# Mutating a nanobody against a bacterial nucleotidyl transferase domain protein

The target is a bacterial polymerase nucleotidyl transferase domain-containing protein.

Target sequence: MLYTSDTSRQIENIANLLADELNPERIILFGSYAWGVPAKDSDLDLLVIVPESDLKPTRRAIKAHRCLIGIPVAVDILVRTKAEVERAKTIPSSLIKKIVEKGKIIF

Starting nanobody: QVQLVESGGGLVQAEGSLRLSCLVSGDIFGSSFLGWYRQAPGKQREFVARINSTGGTHYADSVRGRFTISKDNSKKTLYLQMGSLQPEDTAVYYCRLVRYEDYWGQGTQVTVSS

Predicted starting complex, target first:
């Protein structure tokens, strides 16, 4: 997986911010930046795996986006618990299974 | 090829101290997330401490105030200074490095006797 140095620095910065805010077990890059050819305006697609959460997934995503206010890169964030990820891995064709198996670990 | 080699484990009495080291081979040390994890017999592997690529540190509640994570970029070495050790700190300690892939060391045993 090859990025420009500026793109790599932005991914690093985003991972630092998410790690500080969410204290995740893992953050995985997917989508065009992991599997394809990103366009200039492509979002960074991230799966954030946390040990547990009392929040609904949409509320988790809102919390994650708040720590990235002011970052000049568009990011699409999925936040899932470890239990949710393990369940999704049992489903053939699930997006989460593909992300865990083929994505690029950034945390 | 990236390899992580832990050292510094051993047997120590309660309230004692140890310093673990993790030597990283390869060129990816400086812009990586680095951390320590541990696994006690019959337990799941758990987070101990991490140092982010910008130098920020984070600790599990069970070790906060007793353990200090640090790194030396010139030596490509990650450290864990462990103080006030208790029997419940007994575990295999693993070094972890993340840079687009997840790298783990083989582990070093820490045994704290009462």
């Amino acid at each position: 997986m090859l990025y420009t140095s500026d793109t790599s620095r932005q991914i690093e910065n985003i991972a630092n911010l998410l790690a500080d805010e969410l204290n995740p077990e893992r953050i995985i890059l997917f989508g065009s930046y992991a599997w394809g050819v990103p366009a200039k305006d492509s979002d960074l697609d991230l799966l954030v795996i946390v040990p547990e959460s009392d929040l609904k997934p949409t509320r988790r995503a809102i919390k994650a986006h708040r720590c990235l206010i002011g970052i000049p890169v568009a990011v699409d964030i999925l936040v899932r618990t470890k239990a949710e990820v393990e369940r999704a891995k049992t489903i053939p064709s699930s997006l989460i299974k593909k992300i865990v198996e083929k994505g690029k670990i950034i945390f | 090829q990236v390899q992580l080699v832990e050292s510094g484990g051993g047997l120590v009495q309660a309230e004692g101290s140890l310093r673990l080291s993790c030597l990283v081979s390869g060129d990816i040390f400086g812009s990586s997330f680095l951390g320590w994890y541990r696994q006690a017999p019959g337990k799941q592997r758990e987070f101990v401490a991490r140092i982010n690529s910008t130098g920020g540190t984070h600790y599990a509640d069970s070790v906060r105030g007793r353990f200090t994570i640090s790194k030396d970029n010139s030596k490509k070495t990650l450290y864990l200074q462990m103080g006030s050790l208790q029997p419940e700190d007994t575990a295999v300690y693993y070094c972890r490095l993340v840079r687009y892939e997840d790298y783990w060391g083989q582990g070093t045993q820490v045994t704290v006797s009462s």

Every structure here, like every gain or loss in binding, is a computational estimate rather than a measurement.

## Arg50 to Trp

Binder Arg50 is in CDR2, with unknown contacts because the starting nanobody, our first reference, has no reliable docking pose. The Trp variant is predicted to bind the target worse. Its pose is also uncertain, so contacts cannot explain why.

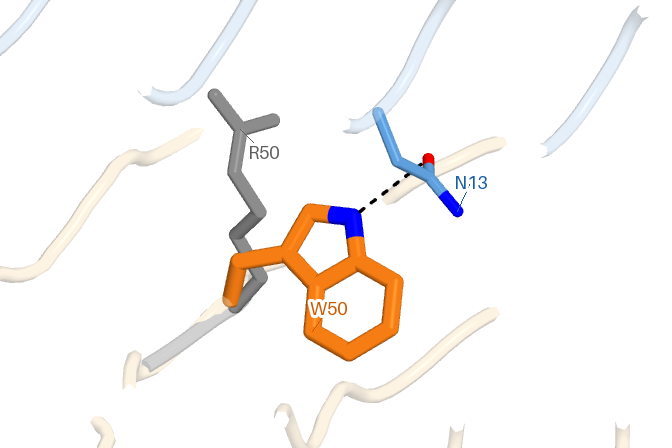
Arg50 to Trp near target Asn13, with the old binder laid onto the new pose (old side chain gray, new orange, target residues blue). Throughout, dashed lines are the polar contacts of just the one model drawn; a bond that most other predictions lack is treated as absent in the text.

## Ser53 to Pro

Where proline replaces Ser53, also in CDR2, predicted affinity slips. Proline removes a hydroxyl and restricts the backbone, but without a settled pose either cause is a guess.

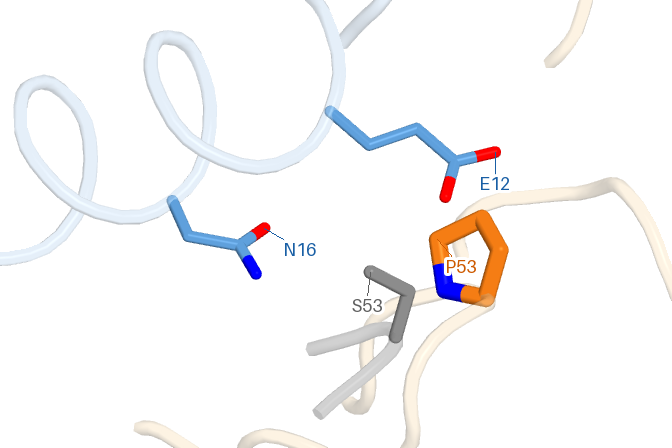
Ser53 to Pro, with target Glu12 and Asn16.

## Asn52 to Val

This mutation trades a polar CDR2 amide for a branched hydrophobic group. Computationally, the design binds less favorably than the reference, and it gives no trustworthy contacts to interpret.

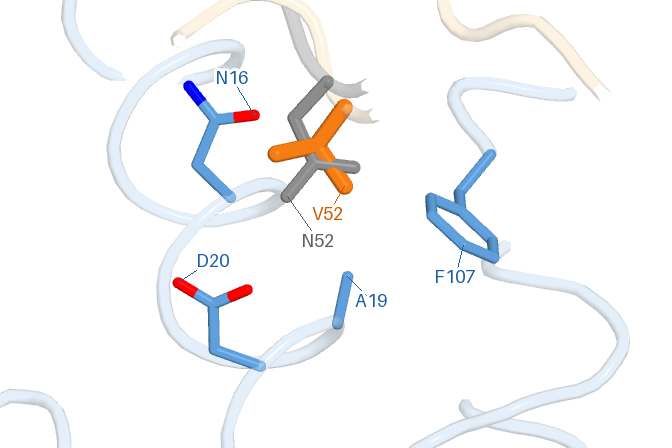
Asn52 to Val, with target Asn16, Ala19, Asp20 and Phe107.

## Glu101 to Trp

Swapping acidic Glu101 for a bulky Trp in the binder's CDR3 is expected to lower affinity. The docking stays unresolved, and so does the reason.

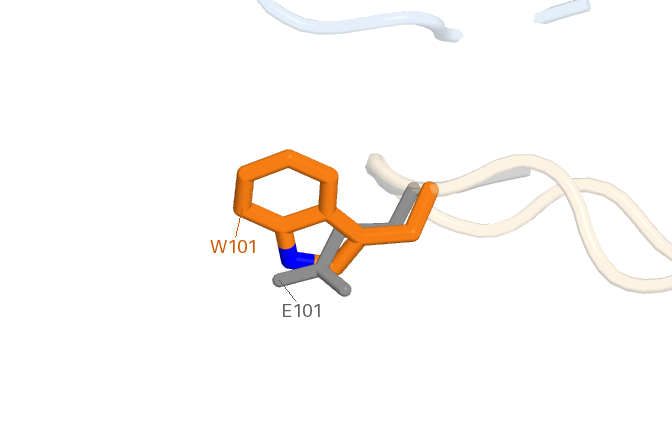
Glu101 to Trp, with no target residue close enough to draw.

## Asn52 to Tyr

Back in CDR2, an aromatic ring in place of Asn52 makes modelled binding weaker. No dependable pose emerges, though losses with both Val and Tyr suggest the small amide is useful.

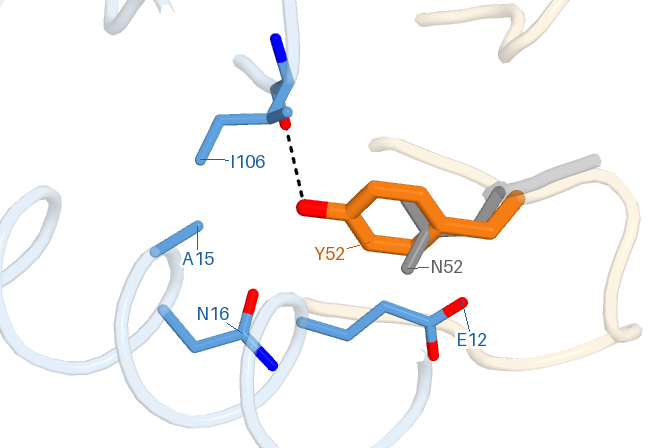
Asn52 to Tyr near target Glu12, Ala15, Asn16 and Ile106, with the old binder laid onto the new pose.

## Arg96 to Tyr

This removes a positive charge at the start of CDR3. The Tyr variant is predicted to bind worse, with a placement too uncertain to explain the loss.

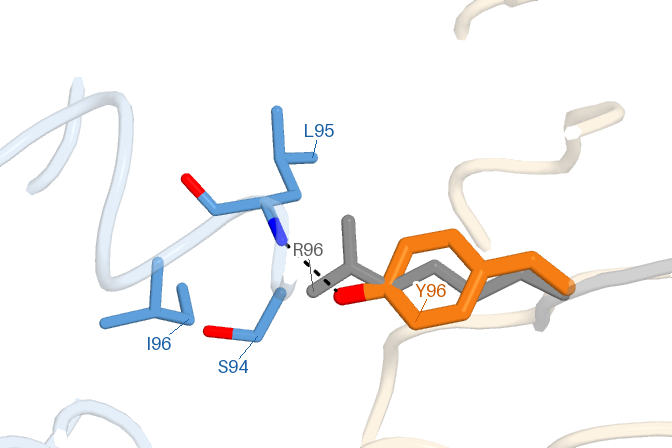
Arg96 to Tyr near target Ser94, Leu95 and Ile96, with the old binder laid onto the new pose.

## Gly30 to Asn, Thr54 to Gly and Val98 to Thr

These mutations fall in CDR1, CDR2 and CDR3, respectively. Where all three are made, computed affinity drops. The pose remains doubtful, and no single mutation can be blamed.

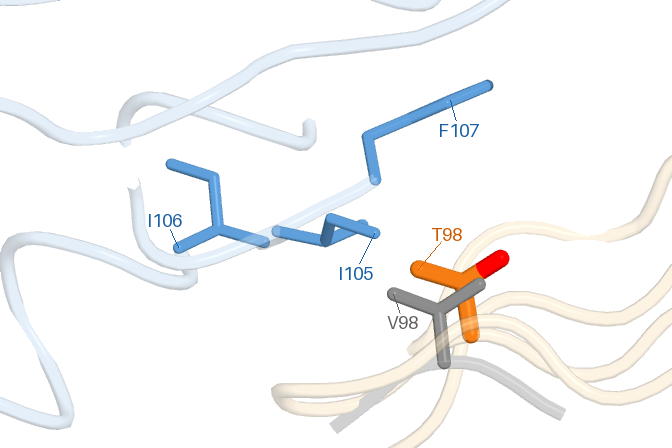
Val98 to Thr, with target Ile105, Ile106 and Phe107.

## Ser31 to Lys, Phe33 to Tyr and Thr54 to Ser

CDR1 gains a charge and a phenol, while CDR2 loses a methyl group. Computationally, this design binds less well than the reference, again without interpretable contacts. The starting sequence remains the reference.

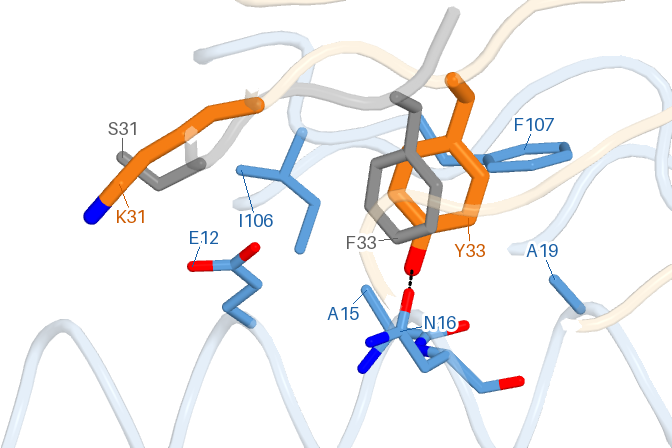
Phe33 to Tyr and Ser31 to Lys, with target Glu12, Ala15, Asn16, Ala19, Ile106 and Phe107.

## Thr54 to Gly and Asp102 to Glu

CDR2 loses a side chain and an acid in CDR3 lengthens by one carbon; neither old residue has known contacts. The pair is expected to raise affinity, and the design becomes the reference.

There is now a pose to read. Binder Glu102 forms a salt bridge with target Arg26 and rests against target Ile105, while Gly54 has no consistent partner. The longer acid may reach Arg26 more easily, and glycine may relax CDR2, but their contributions cannot be separated.

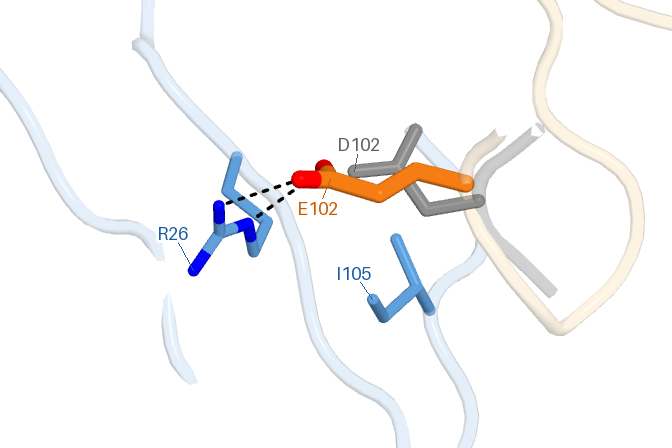
Asp102 to Glu, with target Arg26 and Ile105.

## His58 to Leu, Val98 to Leu and Tyr100 to Phe

CDR2's His58 grazes target Asp20 and Asn23. In CDR3, Val98 sits against target Ile105, Ile106 and Phe107, while Tyr100 lies on target Lys104 and Ile106 and shares a backbone hydrogen bond with Ile105.

Together the mutations make predicted binding far weaker, and the pose becomes unreliable. Leu98 may fit the target strand less neatly than valine, although this design does not isolate it.

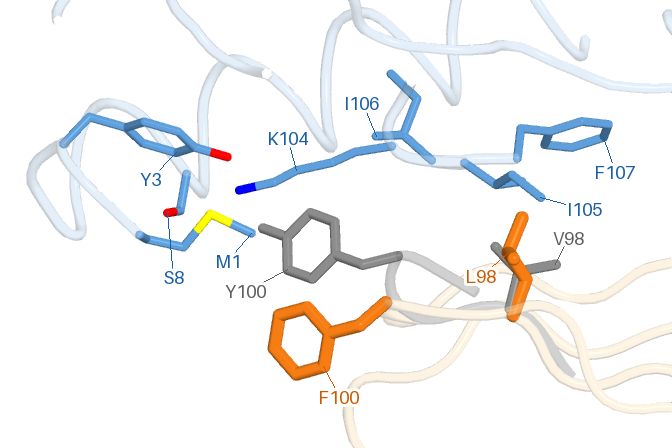
Tyr100 to Phe and Val98 to Leu, laid onto the earlier pose, near target Tyr3, Ser8 and Lys104 through Phe107.

## Ser31 to His, Tyr100 to Phe and Glu101 to Gly

Binder Ser31 only brushes target Glu12, and Glu101 hardly meets target Ile105. Tyr100 lies along the target strand from Lys104 to Ile106. The triple variant is predicted to bind far better and becomes the reference.

His31 presses against target Glu12 and hydrogen-bonds to it. Phe100 nestles among target Tyr3, Ser8, Ile11, Lys104 and Ile106, its backbone bonding to Lys104, while Gly101 takes over the backbone pairing with target Ile105. Binder Ser53 and His58 gain packing against target Glu12 and Asn23, respectively.

Losing the hydroxyl plausibly lets the ring settle between helix and strand, with glycine accommodating the shift, but the gain belongs to the whole set.

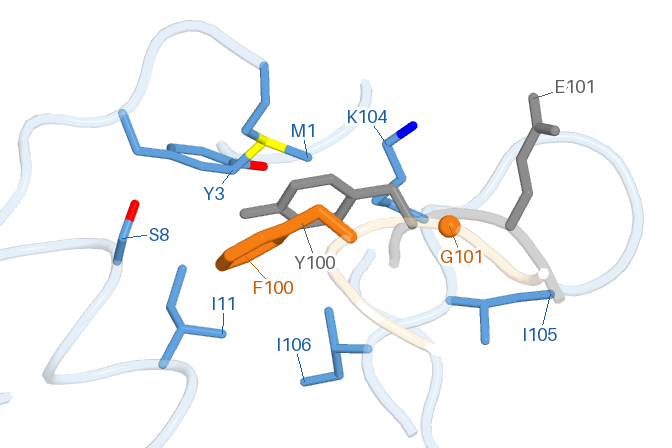
Tyr100 to Phe and Glu101 to Gly, with target Tyr3, Ser8, Ile11 and Lys104 through Ile106.

## Val98 to Trp and Gly101 to Ile

Binder Val98 covers target Ile105 through Phe107, and Gly101 pairs with that strand's backbone. Where both are enlarged, modelled affinity falls sharply, and no credible pose remains. Bulk at either position may keep CDR3 from lying against the strand.

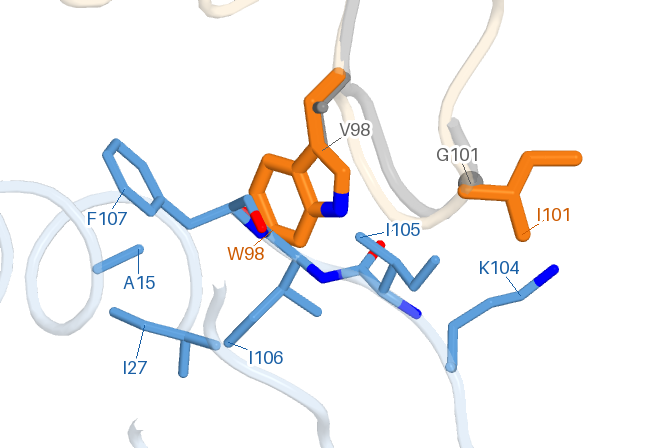
Val98 to Trp and Gly101 to Ile, laid onto the earlier pose, near target Ala15, Ile27 and Lys104 through Phe107.

## Gly54 to Ala

In the current reference, the backbone of binder Gly54 hydrogen-bonds to target Asn16. Computationally, the Ala design binds less favorably.

Ala54 holds no stable contact, and the backbone bonds from Ser53 to target Asn16 and from Phe100 to target Lys104 disappear. This turn probably needs a shape that glycine adopts more easily.

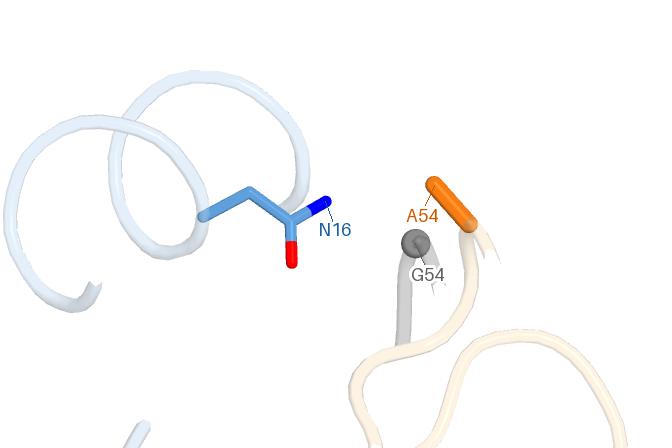
Gly54 to Ala, with target Asn16.

## His31 to Ser

Binder His31 lies against target Glu12 and hydrogen-bonds to it. Restoring serine is expected to lower affinity.

Ser31 scarcely reaches that glutamate, and Phe100 loses its backbone bond to target Lys104. This reversion isolates His31, suggesting that it supplies part of the earlier triple mutant's gain.

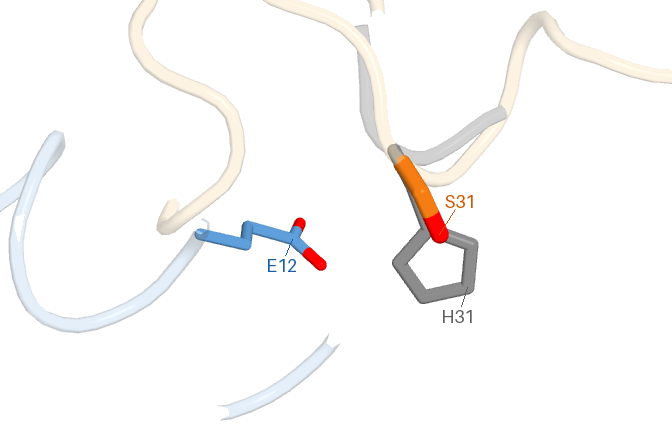
His31 to Ser, with target Glu12.

## Gly56 to Ser

Gly56 in CDR2 has no regular partner on the target. Mutating it to Ser makes predicted binding stronger, and this design becomes the reference.

Ser56 hydrogen-bonds to target Asp20. A small hydroxyl likely suits this acid because it adds a donor without crowding the loop.

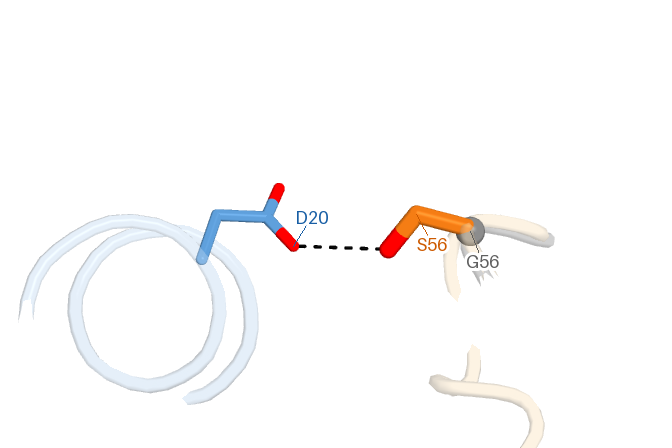
Gly56 to Ser, with target Asp20.

## His31 to Asn

Binder His31 still provides packing and a hydrogen bond at target Glu12. The Asn variant is predicted to bind worse.

Asn31 only skims Glu12, and binder Ser53 loses its bond and packing there. Binder Arg99 gains a salt bridge to Glu12 and Phe100 now touches it, but these apparently do not compensate. Like serine, asparagine seems to lack the reach and surface of the histidine ring.

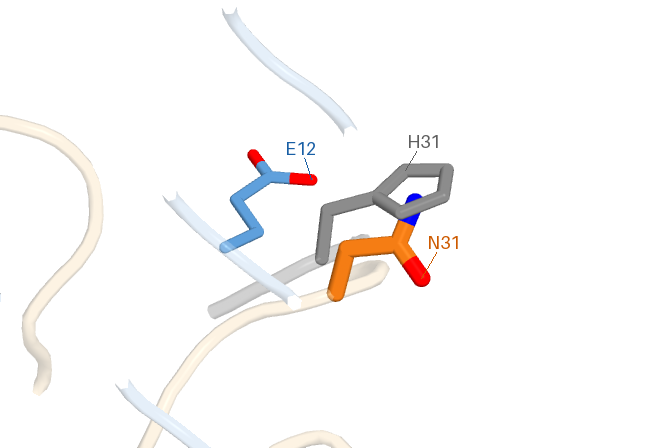
His31 to Asn, with target Glu12.

## Phe33 to Pro, Arg50 to Gln and Arg96 to Lys

Binder Phe33 rests on target Ala15, Asn16 and Phe107. Arg50 also leans on Phe107 and hydrogen-bonds to target Asn23 and the Ala19 backbone. Arg96 bonds to the Phe107 backbone, despite sitting near the positive charge of target Arg26.

Where all three are replaced, computed affinity plunges and the docking becomes uncertain. Disrupting the cluster around Phe107 is a plausible cause, though each mutation's share is unknown.

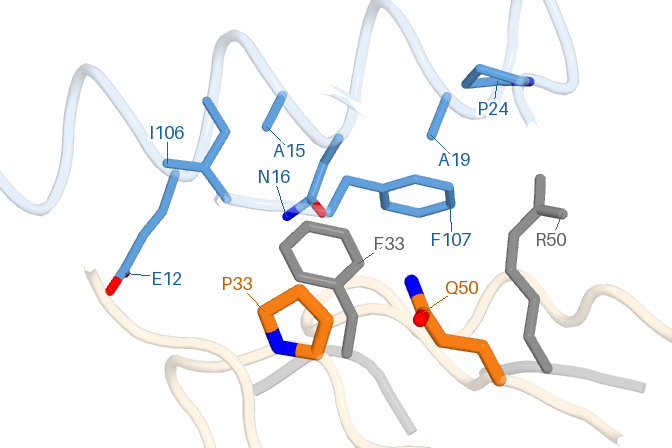
Phe33 to Pro and Arg50 to Gln, with target Glu12, Ala15, Asn16, Ala19, Pro24, Ile106 and Phe107.

## Ser56 to Arg and Phe100 to Leu

Binder Ser56 bonds to target Asp20, and Phe100 spans the target's helix and strand. Computationally, the double mutant binds far less favorably than the reference.

Arg56 lies against Asp20 and forms a salt bridge, but binder Ser53 and Gly54 lose their backbone bonds to target Asn16. Leu100 keeps target Tyr3, Ile11 and the backbone bond to Lys104, yet loses packing against Ser8, Lys104 and Ile106. Arginine may displace CDR2, leucine may underfill its site, or both.

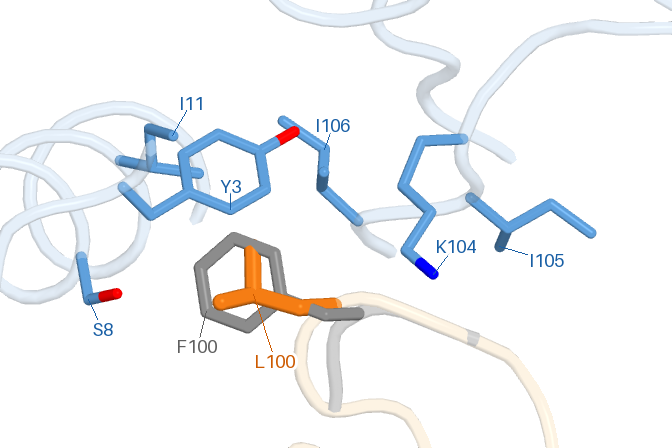
Phe100 to Leu, with target Tyr3, Ser8, Ile11 and Lys104 through Ile106.

## What the predictions favor

The best design carries Ser31 to His, Thr54 to Gly, Gly56 to Ser, Tyr100 to Phe, Glu101 to Gly and Asp102 to Glu. It has a confidently modelled interface and is predicted to bind far better than the start.

Final sequence: QVQLVESGGGLVQAEGSLRLSCLVSGDIFGHSFLGWYRQAPGKQREFVARINSGGSTHYADSVRGRFTISKDNSKKTLYLQMGSLQPEDTAVYYCRLVRFGEYWGQGTQVTVSS

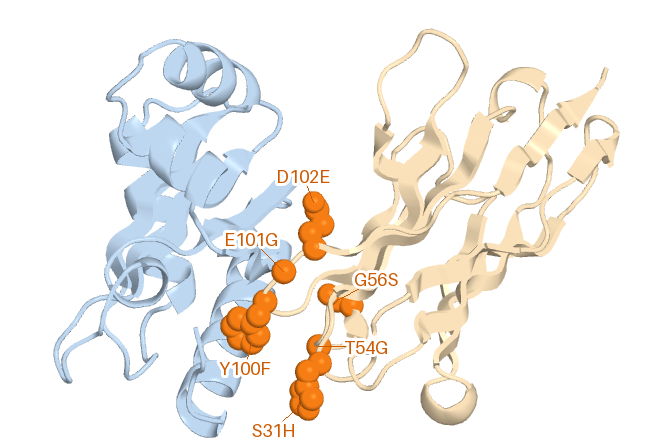
The final complex, target pale blue and binder pale orange, with side chains that differ from the start as orange spheres.

Along the target strand from Lys104 to Phe107, the predictions favor a close-fitting CDR3: compact Val98, aromatic Phe100, Gly101 for backbone pairing, and Glu102 reaching to target Arg26. They also favor keeping binder Phe33, Arg50 and Arg96 around target Phe107. Much of this evidence comes from combined mutations.

Along the target helix, they favor well-sized polar partners: binder His31 and Ser53 for target Glu12, the Gly54 turn for target Asn16, and Asn52 and Ser56 for target Asp20.

They disfavor proline at binder position 53, shorter side chains at 31, Val or Tyr at 52, and added bulk at 54 or at 98 and 101 together. A new salt bridge does not appear to pay when surrounding packing and hydrogen bonds are lost.